# Side-chain replacements in a minibinder against a lipocalin-like protein

The target is a lipocalin-like domain-containing protein from unclassified Limnohabitans.

Target sequence: MKPLIKPFGRRPAMLLLSLALTGCNLALSPPDCPPGQLLGADKLLGHWTVQLAGAAQPWALSLSPHPEHQGSLRGELRQGDQRYPVVADLEGREFTMEESHDGQRIAATWLGTAVHGHCGRWVQGERVVTNQAAEGFSMRRAP

Starting minibinder: QLAAIVKLLKDAGLEVEADEEFASPKTGRVVAQLLVKNDDGTEEWFNVRIIKRDNKVRVKSFSPFTSSPGPKVSAEDLEKALQ

The two are predicted to dock like this:
Amino acid sequence: MKPLIKPFGRRPAMLLLSLALTGCNLALSPPDCPPGQLLGADKLLGHWTVQLAGAAQPWALSLSPHPEHQGSLRGELRQGDQRYPVVADLEGREFTMEESHDGQRIAATWLGTAVHGHCGRWVQGERVVTNQAAEGFSMRRAP
Amino acid sequence: QLAAIVKLLKDAGLEVEADEEFASPKTGRVVAQLLVKNDDGTEEWFNVRIIKRDNKVRVKSFSPFTSSPGPKVSAEDLEKALQ
């Protein structure tokens, strides 16, 4: 009786190819969020880990509703032992945060964008201080 | 365009001077910081966020770090001045 077909060595190859494709898709961002009307300031409430390009350690950020400026957020930026008051907004996908060191004057401004497809959970941009090179930042929800 | 904002605020009777601009080199977004002197002699920092989108200028302005409501000039008046 002769073997009719040499069929079987193909299942492992198909599985390997499928795993590679599945792995790439699983590493991608979650499904796109609807247009910017769904990214209100409430998406920024809570705790964030902030990575600056030039910093060896991440910074921490906490945001809560601003008691005086409707639609804005107020909070604290923490660099190690240093704590700085901040005010932030998200308009569509545009992120703006003012950082003060004396609670009155802006010392730095964070200008960023909510990354598309992450529903406001990932923001990136630049921290700007006058007369200094702008520094890239990324911030994500704290665990 | 900072000069136009300062002129508008002075024309509205405010004592104001420019302080700093914070500009993103990647996007060209600008935040302007101004010093406003109130009628009672107090001073407060006031920021103007300038957003250029679709050939329009949008403005958001307030005193971010105080409980003051900020200068009595509307965002709409500032936007008109920057058109």

All structures and binding effects here are computed predictions, and experiments might show something different.

Variant 1. The replacement Q33→T shortens a glutamine in the binder's second strand that lies against target I106 and hydrogen-bonds to its backbone. The binder with Q33→T is predicted to underperform the starting design. Threonine only grazes I106 and makes no hydrogen bond to it, probably because its hydroxyl sits too close to the binder's own backbone to span the gap. Q33 stays.

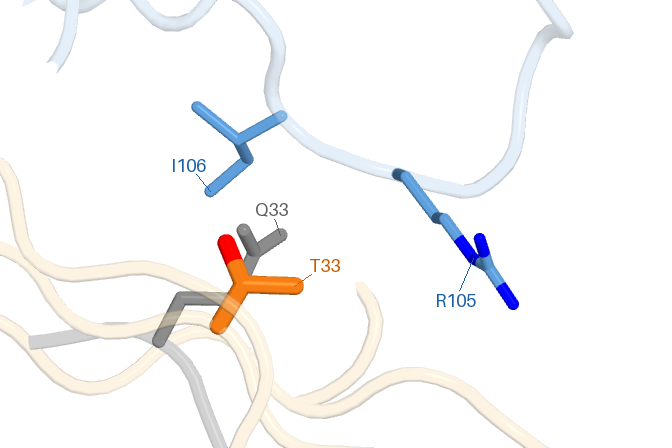
Binder Q33→T beside target R105 and I106, with the old side chain in gray, the new one in orange and target residues in blue. Only one of the repeated predictions is pictured each time, with dashes for its possible hydrogen bonds; the description keeps to bonds found in a majority of the models.

Variant 2. V31→Y puts a large aromatic side chain in the second strand, where valine rests on target T109. The model expects binding to fall sharply. Tyrosine keeps that contact, reaches target I106 and hydrogen-bonds to target E98, but binder S24 loses its hold on target L111 and E126, and binder F22 leaves target A108. The ring may be too bulky for this space, gaining its contacts at the expense of the first strand. Valine is retained.

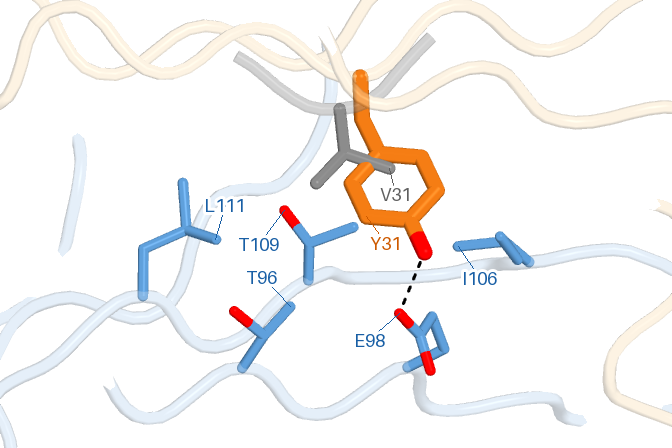
Binder V31→Y with target T96, E98, I106, T109 and L111.

Variant 3. S24→R replaces a first-strand serine that touches target L111 and hydrogen-bonds to target E126. The model suggests that this has little effect on recognition of the target. Arginine still meets L111 but bonds to target T109 instead. Elsewhere, binder S67 gains a hydrogen bond to target R74, binder E20 loses its bond to target T130, and binder F22 loses part of its packing. Gains and losses appear to cancel, and the replacement is not carried forward.

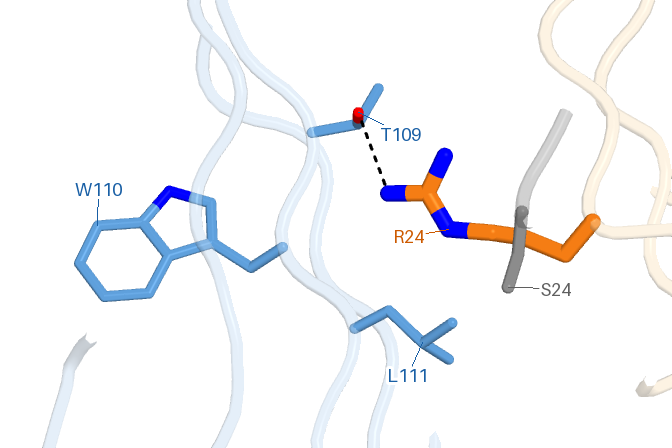
Binder S24→R near target T109, W110 and L111, with the old binder laid onto the new pose.

Variant 4. F62→Y adds a hydroxyl to a fourth-strand ring that leans on target H69. Upon this replacement, the complex is predicted to form about as readily. Tyrosine preserves the H69 contact, touches target V87 and hydrogen-bonds to target D89. The new bond may only repay the cost of taking both polar groups out of water. The starting design remains the best design so far.

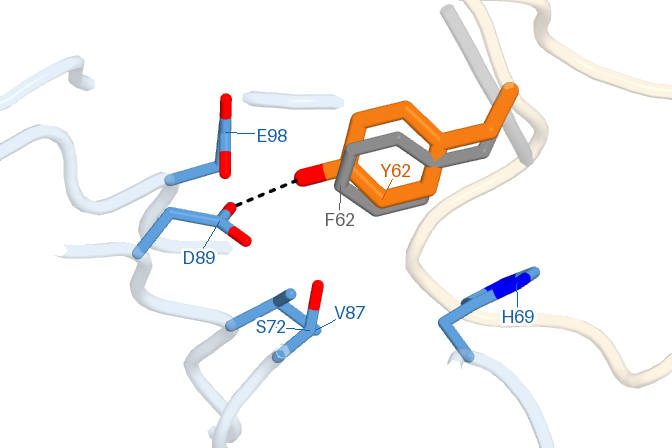
Binder F62→Y among target H69, S72, V87, D89 and E98.

Variant 5. Q33→V and F65→H are made together. Binder Q33 bonds to the backbone of target I106, while F65, in the loop after the fourth strand, nestles among target P85, V86, V87, E98, E99, S100, G103 and Q104. The binder with both replacements is predicted to fall far short of the best design so far. Valine touches I106 without the hydrogen bond, and histidine merely brushes target E68 and G103. Losing the phenylalanine's broad contact is a plausible cause, although the two effects cannot be separated. Neither replacement is kept.

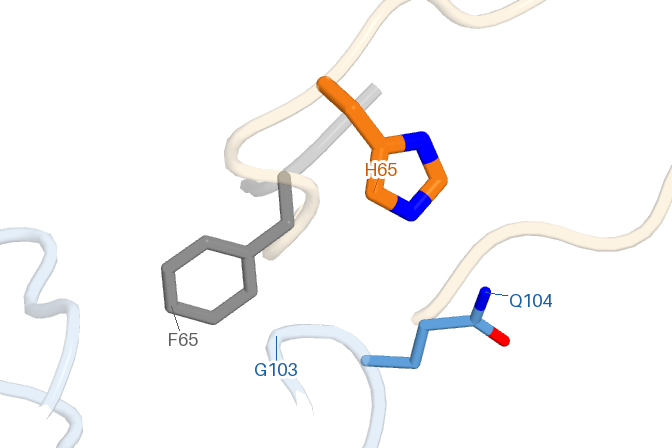
Binder F65→H near target G103 and Q104, with the old binder superimposed on the new pose.

Variant 6. Q33→E gives a negative charge to the side chain that meets target I106 and its backbone, while hardly changing its shape. The model expects binding to fall. Glutamate retains those contacts and adds a salt bridge to target R105, so its own interactions do not explain the result. Farther away, binder P25 parts from target E126 and A134, and binder S63 loses its backbone bond to target H69. Those losses, or the cost of partly burying a charge, may outweigh the bridge. Glutamine stays.

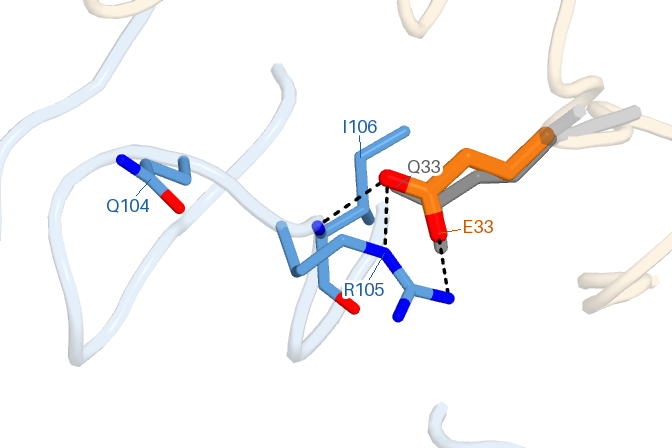
Binder Q33→E beside target Q104, R105 and I106.

Variant 7. S63→T adds a methyl group to a loop residue whose backbone hydrogen-bonds to target H69. The model suggests that this enhances recognition of the target. Threonine makes the same bond, and the backbone of binder T66 now bonds to H69 too. Binder F62 gains contact with target E98, although binder P25 and F65 shed some contacts. Since a β-branched side chain restricts backbone motion, the benefit may come from settling the loop in a suitable shape. S63→T is carried forward in the new best design so far.

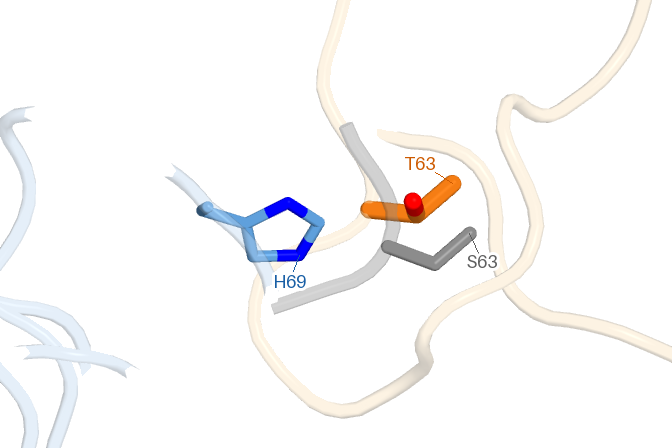
Binder S63→T beside target H69.

Variant 8. P64→F replaces the next loop residue, a proline that now sits against target V87 and I106 and makes a backbone hydrogen bond to target H66. Upon this replacement, the complex is predicted to form less readily. Phenylalanine covers V87 and I106 and reaches target E98, but the H66 bond disappears, as does the bond from binder T66 to target H69. Proline's constraint on the loop probably matters more than added nonpolar surface, and P64 is retained.

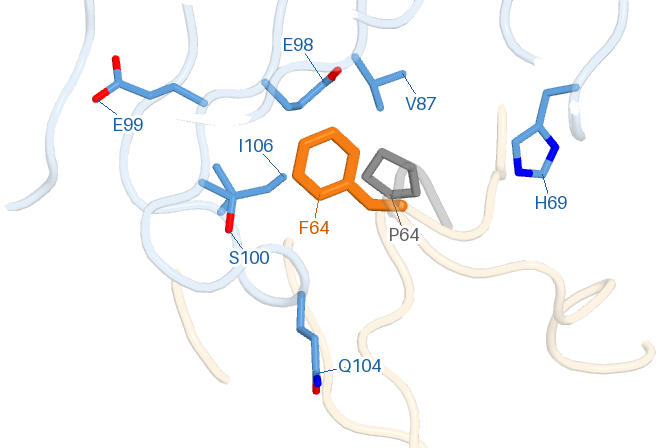
Binder P64→F with target H69, V87, E98, E99, S100, Q104 and I106.

Variant 9. F62→V removes the fourth-strand ring, which in the best design so far lies on target E98 and I106. The binder with F62→V is predicted to bind less well. Valine loses both contacts and makes a backbone hydrogen bond to target H69, while binder T63 gives up its own bond to H69 and binder P64 leaves target V87. Given that tyrosine is tolerated in the starting design, an aromatic ring here may help to position the adjoining loop. F62 stays.

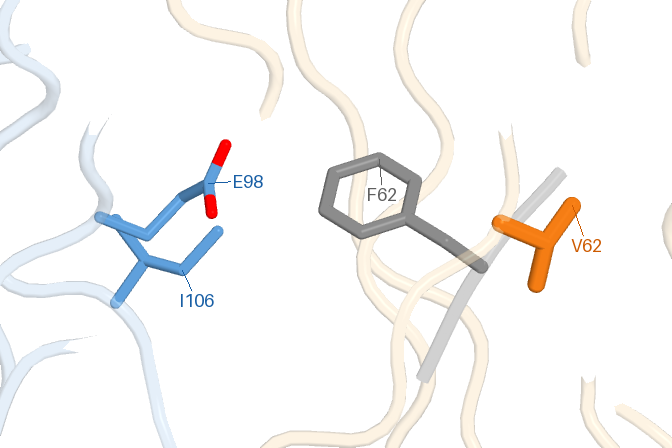
Binder F62→V beside target E98 and I106.

Variant 10. T66→H changes a loop threonine whose backbone bonds to target H69. The model expects binding to fall steeply. Histidine lacks that bond and makes only glancing contact with target E68. Binder E20 also separates from target T130, and binder F62 from target E98, despite new polar contacts elsewhere. As at position 63, threonine may serve by shaping the backbone that faces H69. The replacement is dropped.

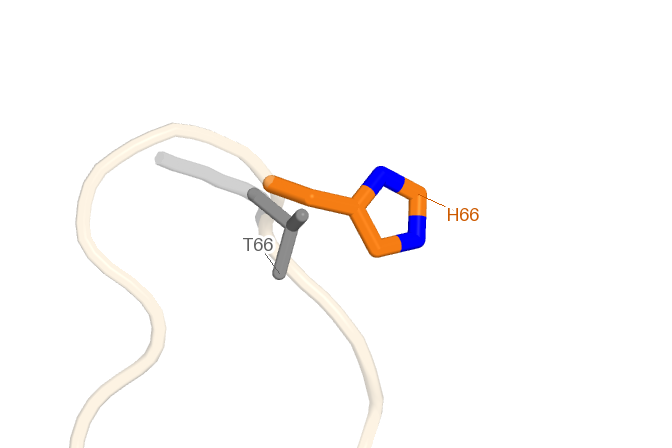
Binder T66→H, with no target residue close enough to be drawn.

Variant 11. Q33→M exchanges the amide that bonds to the backbone of target I106 for a nonpolar side chain of similar length. The model suggests that this greatly hinders recognition of the target. Methionine lies against target R105 and I106 without the hydrogen bond, and binder T66 loses its bond to target H69. Taken with the threonine and glutamate variants, this suggests that position 33 needs reach, hydrogen bonding and neutrality together. Glutamine offers all three and is kept.

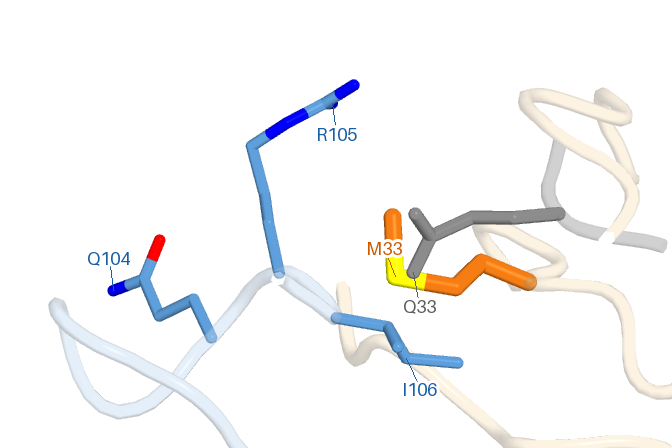
Binder Q33→M beside target Q104, R105 and I106.

Variant 12. P64→D puts a carboxylate in place of the loop proline that touches target V87 and I106 and bonds through its backbone to target H66. Upon this replacement, the modelled complex forms less readily. Aspartate only skims target H66, R74 and V87, and the backbone bond is lost, as it is with phenylalanine. Both results fit a need for proline's geometry, and a charge is probably also a poor partner for the nonpolar V87 and I106. Proline stays.

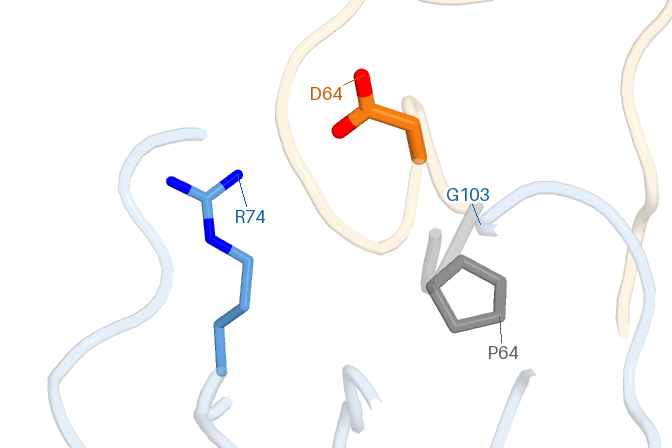
Binder P64→D with target R74 and G103, the old binder being laid onto the new pose.

Variant 13. E20→R is paired with F62→L. In the first strand, binder E20 forms a salt bridge with target R105 and a hydrogen bond with target T130, while binder F62 rests on target E98 and I106. The binder with this pair is predicted to underperform the best design so far. Arginine bonds to the I106 backbone but brings a positive charge close to R105. Leucine behaves like valine at this position, losing the ring's contacts and taking over binder T63's backbone bond to target H69. Repulsion, loss of the ring or both could be responsible, and neither replacement is kept.

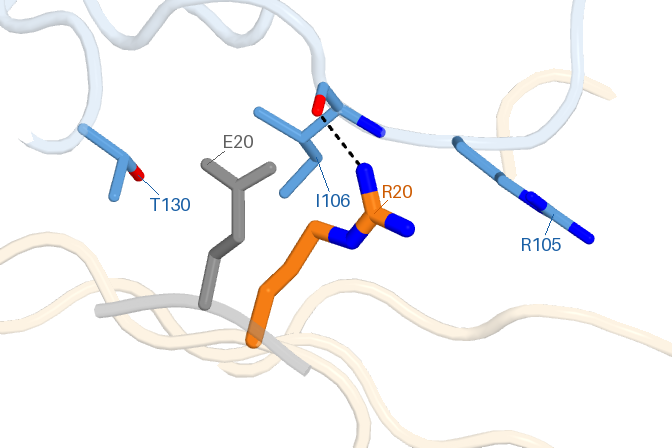
Binder E20→R with target R105, I106 and T130.

Variant 14. F65→Y adds a hydroxyl to the loop ring surrounded by target P85, V86, V87, E98, S100, G103 and Q104. The model expects binding to fall. Tyrosine keeps all these neighbors and hydrogen-bonds to the E98 backbone. However, binder E20 loses its salt bridge with target R105, and binder S24 its hydrogen bond to target E126. Accommodating the hydroxyl may require small adjustments across the interface that cost more than the new bond returns. Phenylalanine is retained.

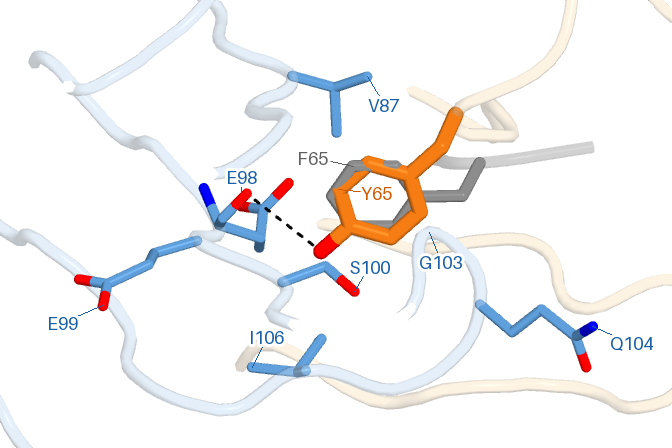
Binder F65→Y among target V87, E98, E99, S100, G103, Q104 and I106.

Variant 15. R29→I is paired with S67→A. In the second strand, binder R29 touches target L111 and hydrogen-bonds to target T96 and the backbones of target F95 and G112, while binder S67, in the loop, scarcely reaches target E68. The model suggests that the pair enhances recognition of the target. Isoleucine fits against T96 and L111, and alanine settles against E68. Binder R49 now hydrogen-bonds to T96, and binder P64 gains contact with target E98. Compact nonpolar side chains may be cheaper to bury here than a flexible arginine and a serine, but neither replacement can be credited alone. Both are carried forward.

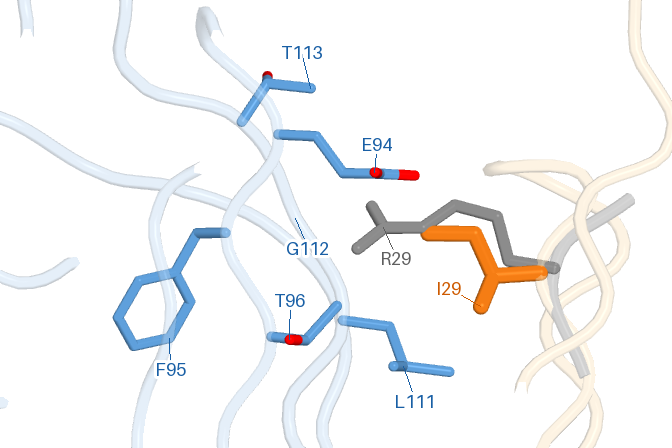
Binder R29→I with target E94, F95, T96, L111, G112 and T113.

Variant 16. R49→F is paired with F65→M. Binder R49, in the third strand, touches and hydrogen-bonds to target T96, and binder F65 occupies its site around target V87, S100 and G103. Upon these replacements, the complex is predicted to form far less readily. The new phenylalanine lies on target T96 and E98, but methionine finds no lasting contact. The binder shifts on the target, and its E21 loses a backbone bond to target T130. The vacated F65 site is a likely contributor, as in variant 5, though losing the arginine may also matter. Neither replacement is kept.

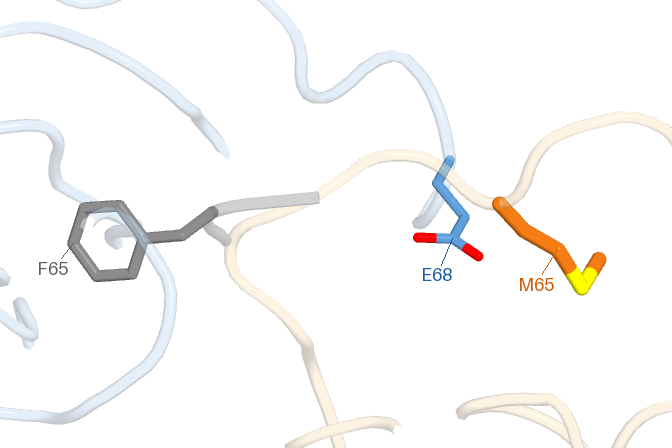
Binder F65→M near target E68, with the old binder superimposed on the new pose.

The best design overall is variant 15, which carries R29→I, S63→T and S67→A. It is predicted to bind far better than the starting design, and the model is confident of its interface.

Final sequence: QLAAIVKLLKDAGLEVEADEEFASPKTGIVVAQLLVKNDDGTEEWFNVRIIKRDNKVRVKSFTPFTASPGPKVSAEDLEKALQ

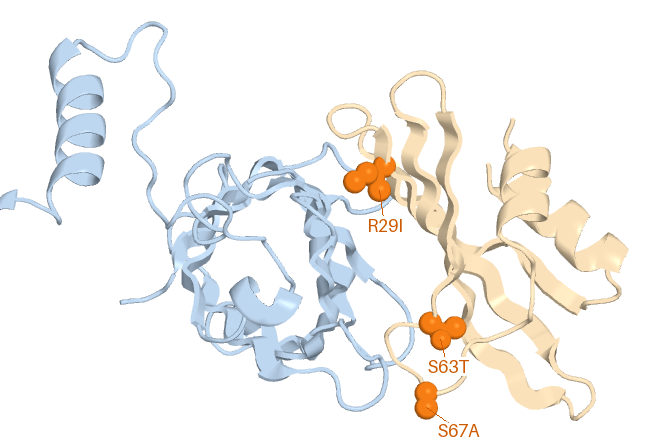
The whole final complex, with the target in pale blue, the binder in pale orange and the side chains that differ from the start as orange spheres.

The predictions favor a binder whose loop presents phenylalanine at position 65 to the target surface formed by P85 to V87, E98, S100, G103 and Q104. Around that ring, they favor proline at 64 and threonines at 63 and 66, whose backbones bond to target H66 and H69, together with an aromatic residue at 62.

Along the binder's strands, the favored residues are glutamine at 33 for the backbone of target I106 and a compact valine at 31 against target T109. Isoleucine at 29, against target T96 and L111, is favored in combination with alanine at 67 in the loop. The best design also keeps F22 spread across target I106 to T109 and V128, acidic D19 and E20 facing target R105, R49 on target T96, and basic R53 and K60 facing target E94 and E91, although no variant isolates their contributions.

The predictions argue against a bulky ring at binder position 31, a short, acidic or nonpolar residue at 33, and replacements that disturb the loop or its phenylalanine, even by a hydroxyl. An added hydrogen bond or salt bridge is not enough to improve predicted binding, particularly when contacts elsewhere are lost in making it.